Client: The target is a putative 2Fe-2S ferredoxin from Bacilli, or possibly one domain of it.

Target sequence: MSVTTWNLNGTKHHVLICNGSSCMRKGGEEATQAIRNKVAELNLDEAVHTTRTCNGRCKDAPVAIVYPSGDWYKQVTEKVAHRIVEEHLAGGCSLKESLIYEYDQKGFVSPENSDSIEGIDKVKSNA

Starting minibinder sequence: GPESIEELYRRHAEEARAELAILREESRRAEEAGEEADTEDEMVLMAGEDAAWDLMKDVKRQHPGVSKEEAKRLRKEAAESFKRLLRQ

Modelled complex:
Amino acid sequence: MSVTTWNLNGTKHHVLICNGSSCMRKGGEEATQAIRNKVAELNLDEAVHTTRTCNGRCKDAPVAIVYPSGDWYKQVTEKVAHRIVEEHLAGGCSLKESLIYEYDQKGFVSPENSDSIEGIDKVKSNA
Amino acid sequence: GPESIEELYRRHAEEARAELAILREESRRAEEAGEEADTEDEMVLMAGEDAAWDLMKDVKRQHPGVSKEEAKRLRKEAAESFKRLLRQ
Repeated sequence: MSVTTWNLNGTKHHVLICNGSSCMRKGGEEATQAIRNKVAELNLDEAVHTTRTCNGRCKDAPVAIVYPSGDWYKQVTEKVAHRIVEEHLAGGCSLKESLIYEYDQKGFVSPENSDSIEGIDKVKSNA
Repeated sequence: GPESIEELYRRHAEEARAELAILREESRRAEEAGEEADTEDEMVLMAGEDAAWDLMKDVKRQHPGVSKEEAKRLRKEAAESFKRLLRQ
């Protein structure tokens, strides 16, 4: 596939942005560009690796996932994208109100009082 | 050693073509599954913009004498060039 293989040593965060299929029409490209533009503005291009993905939460689109925290962000408008980069990627603090999932010792957990869509159970979707 | 700017452009253009091929396959599978699929224009946009972003990072890494403003200009120009190439 791609001939470019990045050395990711020293990378502080990987951001996976939902930006395909219906996510594209729900603002996924705008979210991608907002994240990348702010990353470049703050000179974080070496510390932050960004990729596109489909992640199965298209009704929460645009969605961005941040490693290593394991945070999944919903409805990533330009304003939310800028806050993710400024507050989380540069500042170290997740935007709790924008999360679908966070990660703890039990695995993926939805924050309490989240207004996120529950979704279909993947293992039983064809019942 | 470092690749010339021209060599980097050519390599990332090939990566744009490769990404477009992947996106087209994903779109075909979505259509077969009865799901929403990306249009050709959307796929070209994504592939071109991704390759331009990667080109900018690669230029900054391999050619540290290139200013940040020049790298940003190259990204913008490359995005348009790659999208035109992908539409051919």

Consultant: All structures and binding outcomes here are computed predictions, not experimental measurements.

Client: What does L45R do in the binder's second helix?

Consultant: It is predicted to strengthen binding. Leucine rests against the target's E29; arginine keeps that contact and adds a salt bridge to neighboring E30. A long, positive side chain plausibly suits this acidic patch. This variant becomes the parent sequence.

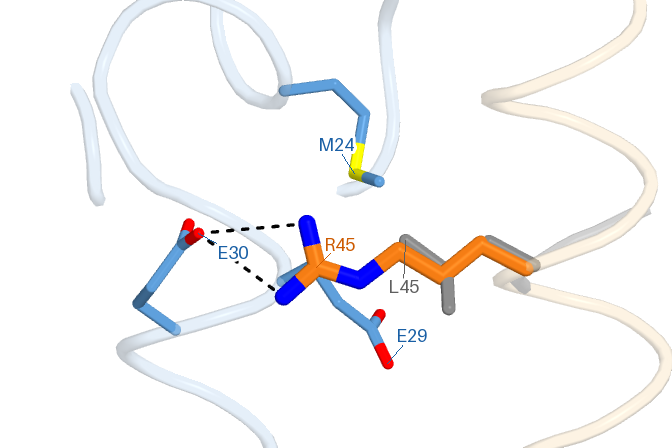
L45R near the target's M24, E29 and E30, with the old side chain gray, the new one orange and target residues blue. Each close-up shows one of several predicted models, with close polar atoms joined by dashes; a bond that most other predictions lack is treated as absent in the text.

Client: And D50E, in the same helix?

Consultant: That variant is far less likely to bind, by the model. The aspartate forms salt bridges with the target's R36 and R52, while the variant has no reliable placement. Glutamate keeps the charge, so its extra length may be the problem.

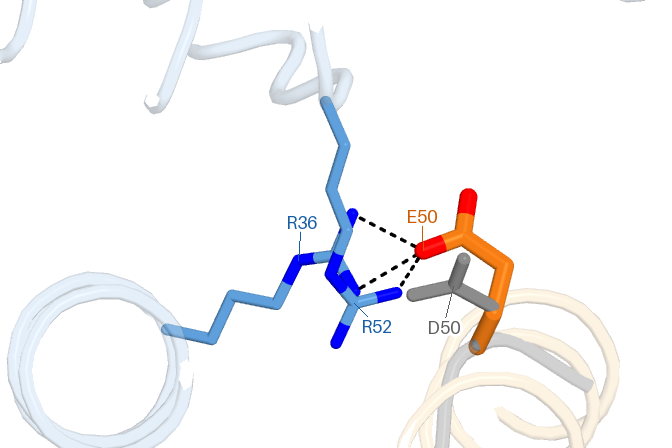
D50E beside the target's R36 and R52.

Client: What about W53E, one turn along?

Consultant: Predicted binding is much worse. The tryptophan lies across the target's R36, V39 and A40. The variant's position is too uncertain to read contacts from, but a small, charged group is presumably a poor substitute for a broad ring on this partly nonpolar surface.

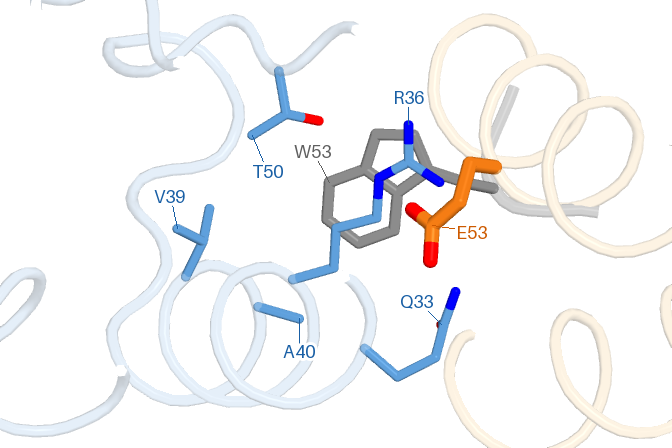
W53E, overlaid on the parent's pose, with the target's Q33, R36, V39, A40 and T50.

Client: Suppose we combine D38K, in the loop before helix 2, with K68L and R75W in helix 3?

Consultant: Together they are expected to enhance affinity greatly. Like the aspartate, K38 touches the target's S21, and it adds a hydrogen bond to the backbone of N19. W75 trades arginine's hydrogen bonds with the target's Q33 and N37 for packing against R36, N37 and A40. Position 68 only grazes the target either way. No replacement can be credited alone, and all three enter the parent sequence.

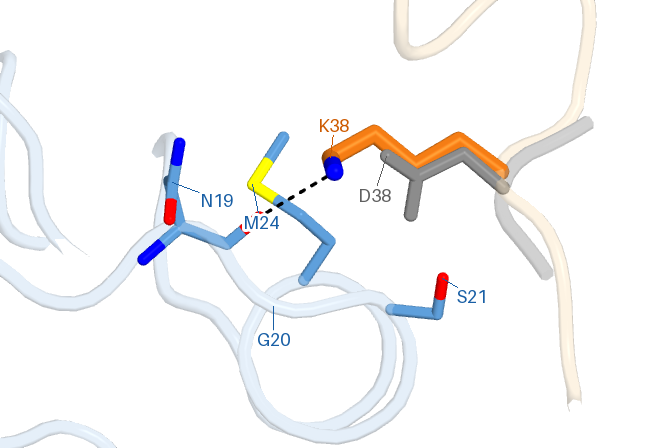
D38K with the target's N19, G20, S21 and M24.

Client: How does K38E fare with M56P?

Consultant: The pair is predicted to weaken binding sharply, leaving no dependable pose. In the parent sequence, K38 bonds to the target's N19 and S21, and M56 touches its D45. Proline may disrupt helix 2, and glutamate cannot donate lysine's side-chain hydrogen bond; either could be responsible.

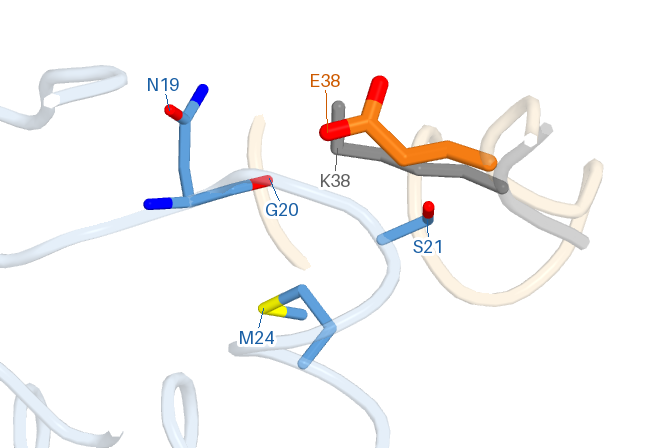
K38E near the target's N19, G20, S21 and M24.

Client: What happens with E19R in helix 1?

Consultant: Predicted binding is essentially unchanged. Neither side chain makes lasting contact with the target, which probably explains why reversing the charge matters so little, although the binder's E15 loses contacts with the target's V3 and T4. The parent sequence stays.

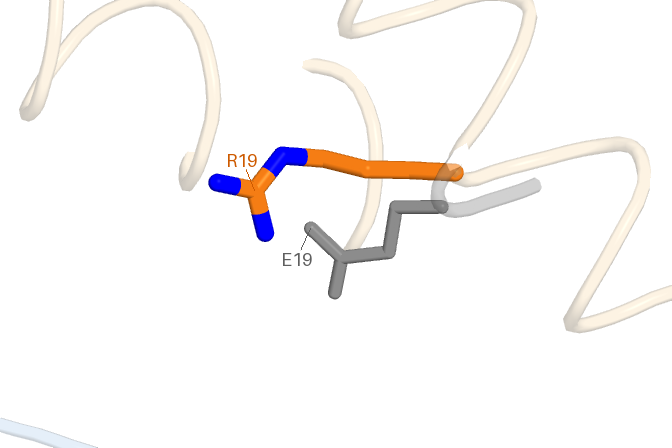
E19R, with no target residue close enough to be drawn.

Client: And M56F with D58E, both in helix 2?

Consultant: This variant is more likely to bind, by the model. F56 retains methionine's contact with the target's D45 and also reaches A40, while E58 sits against its W6 as the aspartate does. The binder's D54 gains contact with the target's T4 and a hydrogen bond to W6, though the binder's R61 and K72 lose contacts. The ring may cover the surface more fully, but the replacements are not separated. Both are carried forward.

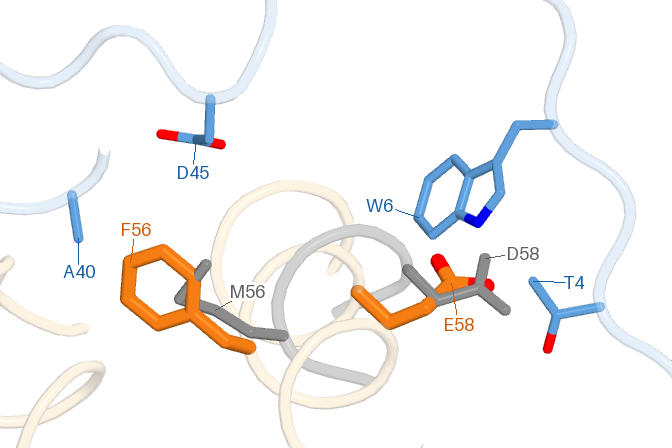
M56F and D58E with the target's T4, W6, A40 and D45.

Client: What does A18R do in helix 1?

Consultant: Expected affinity stays about level, so it is not kept. Alanine only brushes the target's M1, whereas arginine lies against S2 and hydrogen-bonds to its backbone. Meanwhile, the binder's A37 loses its backbone bond to the target's R25. Contacts with a possibly mobile chain end may be worth little.

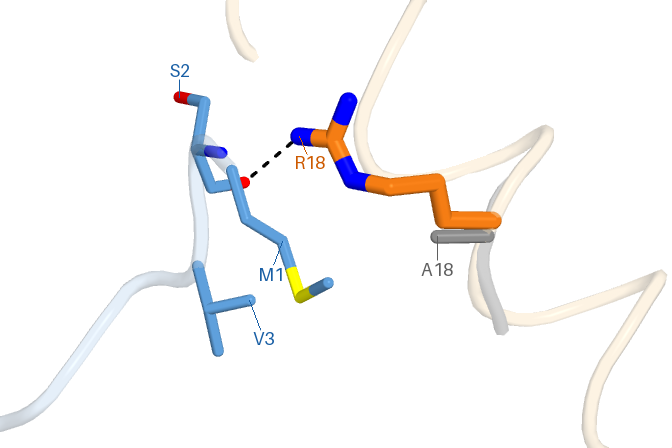
A18R beside the target's M1, S2 and V3.

Client: What about A37V, D54G and K76P together?

Consultant: They are predicted to bind far worse. Each gives up a hydrogen bond to the target: position 37 to R25, 54 to W6 and 76 to N37. The binder's E42 also loses its salt bridge to the target's R25. Glycine and proline may destabilize their helices too, so the blame cannot be assigned.

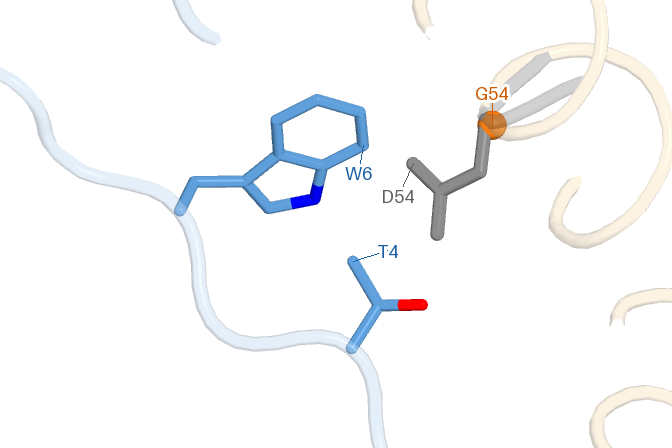
D54G near the target's T4 and W6.

Client: And K38D combined with D50E?

Consultant: A large reduction in affinity is expected. D38 bonds to the target's S21 but loses lysine's bond to N19. E50 keeps the salt bridges to the target's R36 and R52, yet the binder's M46 and W53 lose touch with its N19 and A40, respectively. Given the outcome of D50E alone, the longer acid may be disturbing the surrounding fit.

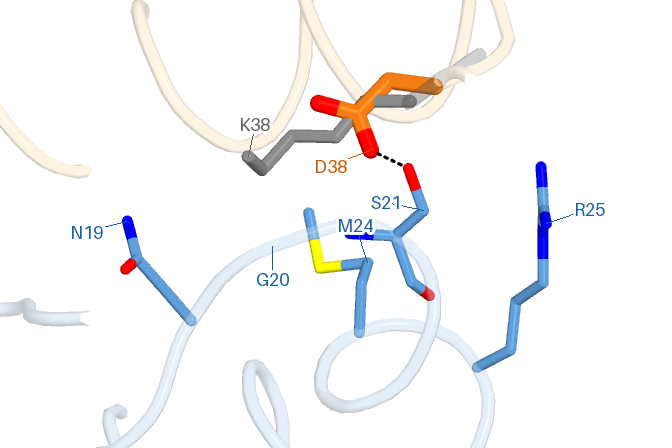
K38D with the target's N19, G20, S21, M24 and R25.

Client: How do E15I, E49H and F56I turn out?

Consultant: By the model, that variant is much less likely to bind. I15 swaps a hydrogen bond with the target's T4 for contact with S2, and I56 lacks phenylalanine's contacts with its A40 and D45. H49 stays against the target's Q33 and adds a hydrogen bond to E29, apparently too little to compensate. Their separate effects are unknown.

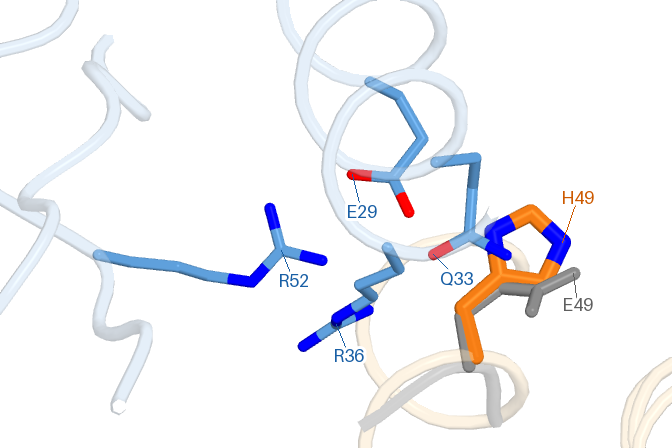
E49H among the target's E29, Q33, R36 and R52.

Client: What if A18R is paired with M46I in helix 2?

Consultant: The prediction shows no real change in binding. R18 now bonds to the backbone of the target's M1. I46 keeps methionine's contacts with the target's M24 and R52 but not N19, suggesting that another hydrophobic residue can serve here. Neither is adopted.

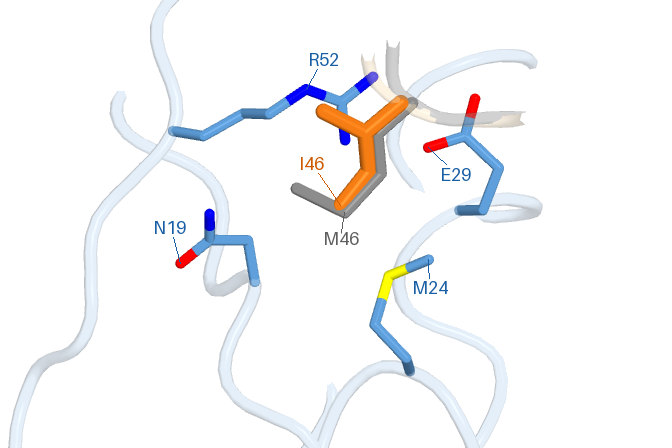
M46I with the target's N19, M24, E29 and R52.

Client: What does R45Y give?

Consultant: It is predicted to weaken binding. Tyrosine hardly reaches the target's E29 and loses arginine's salt bridge to E30. With leucine also ranking below arginine, positive charge looks like the useful feature.

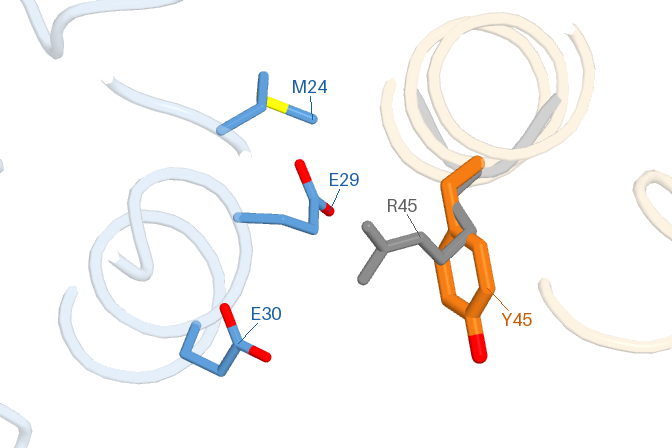
R45Y near the target's M24, E29 and E30.

Client: And W53Q?

Consultant: Expected affinity drops steeply. Glutamine touches and hydrogen-bonds to the target's R36, but gives up the ring's contacts with V39, A40 and D45. The binder's F56 also loses the target's D45. Since both glutamate and neutral glutamine fare badly, lost surface coverage is a likelier cause than charge alone.

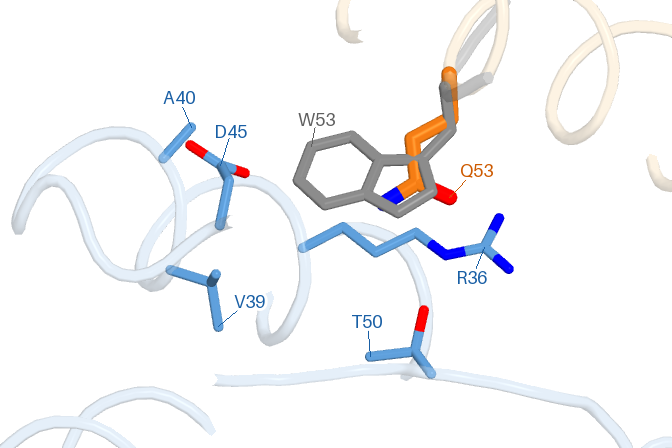
W53Q with the target's R36, V39, A40, D45 and T50.

Client: What about A18L, D50G and W53F?

Consultant: This combination is predicted to bind much worse, with no trustworthy arrangement on the target. Glycine cannot form the salt bridges to the target's R36 and R52, and phenylalanine offers less surface than tryptophan. Position 18 scarcely contacts the target in the parent sequence, so it is the weaker suspect. Whether W53F alone is tolerated remains open.

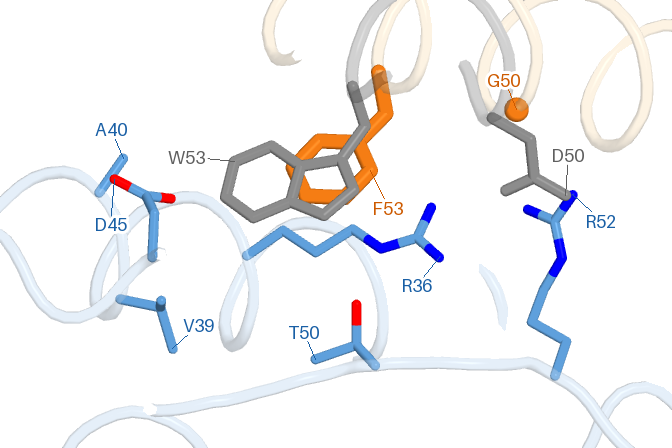
W53F and D50G with the target's R36, V39, A40, D45, T50 and R52.

Client: How about E15Y with E42D and D50N, the latter pair in helix 2?

Consultant: They are expected to reduce affinity substantially. Y15 loses glutamate's hold on the target's T4. The shorter D42 still touches the target's M24 but forms no salt bridge with R25. N50 offers its R36 and R52 only hydrogen bonds in place of salt bridges. Weaker charge pairing is a plausible cause, though no replacement is isolated.

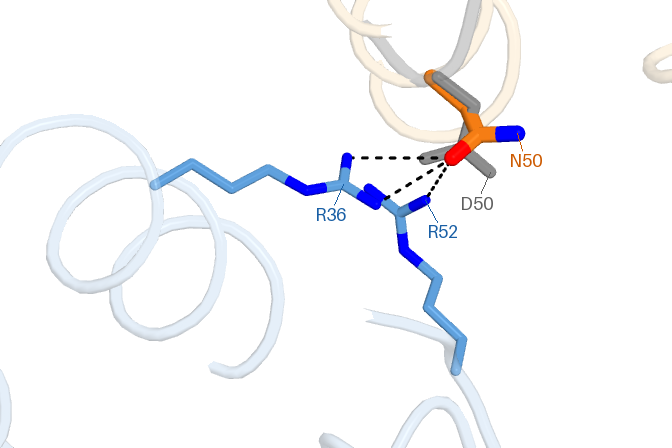
D50N beside the target's R36 and R52.

Client: What does E14D do in helix 1?

Consultant: The variant is about as likely to bind as the parent sequence, by the model, and is not retained. Glutamate has no persistent target contact and aspartate merely skims the target's M1, so the position seems peripheral.

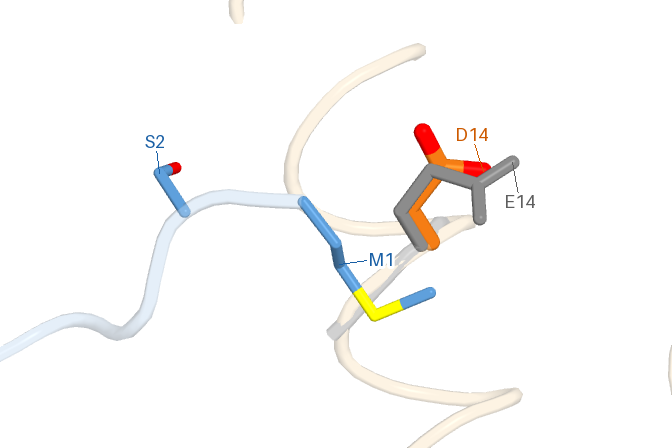
E14D near the target's M1 and S2.

Client: And E36K in the loop, together with M46L and E49L?

Consultant: Binding is predicted to be far weaker. K36 replaces a salt bridge to the target's R25 with a nearby like charge. L46 keeps the target's N19 and M24 but loses R52, while L49 extends from its Q33 to E29 and T32. The binder's A37 and K38 lose backbone bonds, and its R45 switches from the target's E30 to E29. Repulsion may dislodge the loop, but the other replacements could contribute.

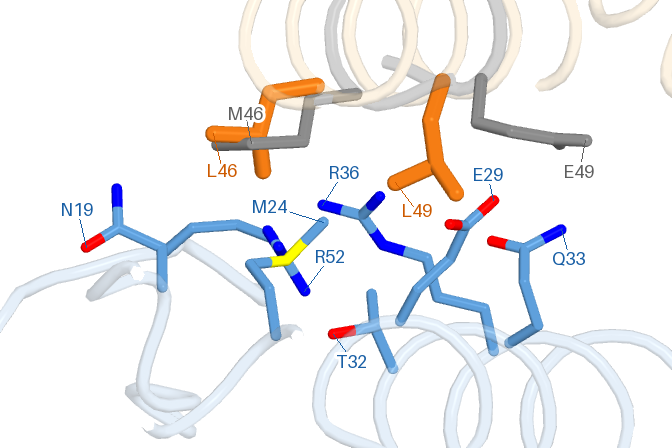
E49L and M46L with the target's N19, M24, E29, T32, Q33, R36 and R52.

Client: What happens with K38Q?

Consultant: Predicted binding holds roughly steady, and the parent sequence stays. Glutamine preserves the hydrogen bond to the backbone of the target's N19 while losing S21. The binder's E42 picks up that serine but loses its salt bridge to the target's R25. A long hydrogen-bond donor may therefore suffice at 38, even without charge.

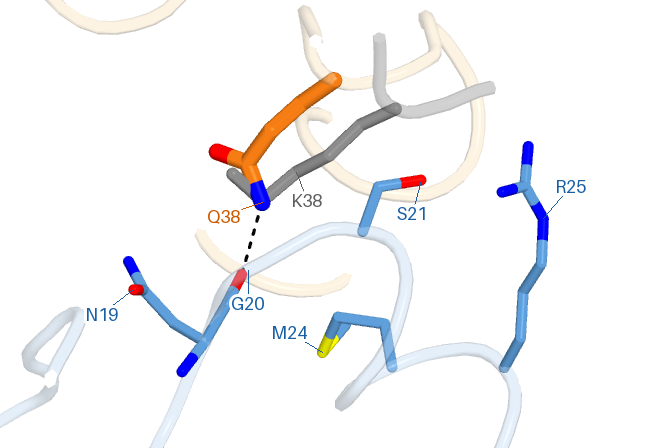
K38Q with the target's N19, G20, S21, M24 and R25.

Client: Which design comes out best overall?

Consultant: The one carrying D38K, L45R, M56F, D58E, K68L and R75W. It is predicted to bind far better than the starting design, with a confidently modelled interface.

Final sequence: GPESIEELYRRHAEEARAELAILREESRRAEEAGEEAKTEDEMVRMAGEDAAWDLFKEVKRQHPGVSLEEAKRLWKEAAESFKRLLRQ

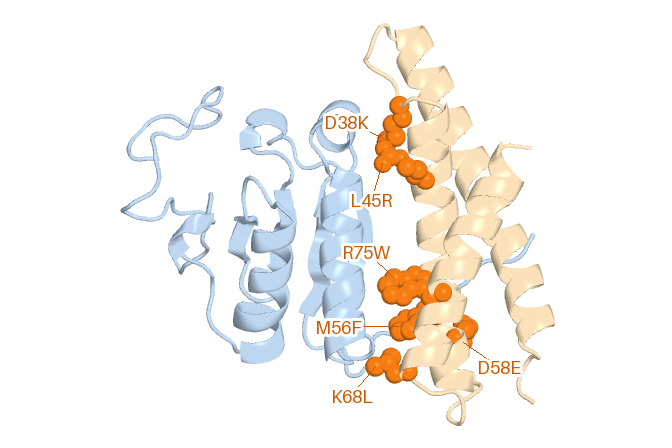
The whole final complex, with the target pale blue, the binder pale orange and side chains that differ from the start as orange spheres.

Client: So what does this target want from a binder?

Consultant: The predictions favor an interface centered on helix 2. The clearest preferences, each backed by replacements made alone, are a short acid at binder position 50 for the target's R36 and R52, tryptophan at 53 across its R36, V39 and A40, and arginine at 45 for its E29 and E30.

Evidence from combined replacements is less certain. It favors aromatic residues at 56 and 75 around the target's A40, glutamates at 36 and 42 facing its R25, and a long donor at 38 for its N19 backbone. Position 46 accepts methionine or isoleucine against the target's M24 and R52. The binder's E15, D54 and K76 supply supporting hydrogen bonds to the target's T4, W6 and N37, respectively, while binder positions 14, 18 and 19 appear to offer little gain.

The predictions argue against lengthening or neutralizing D50, putting smaller polar residues at 53 and removing the charge at 45. More tentatively, they disfavor an acid at 38, a positive residue at 36, and glycine or proline within the contacting helices.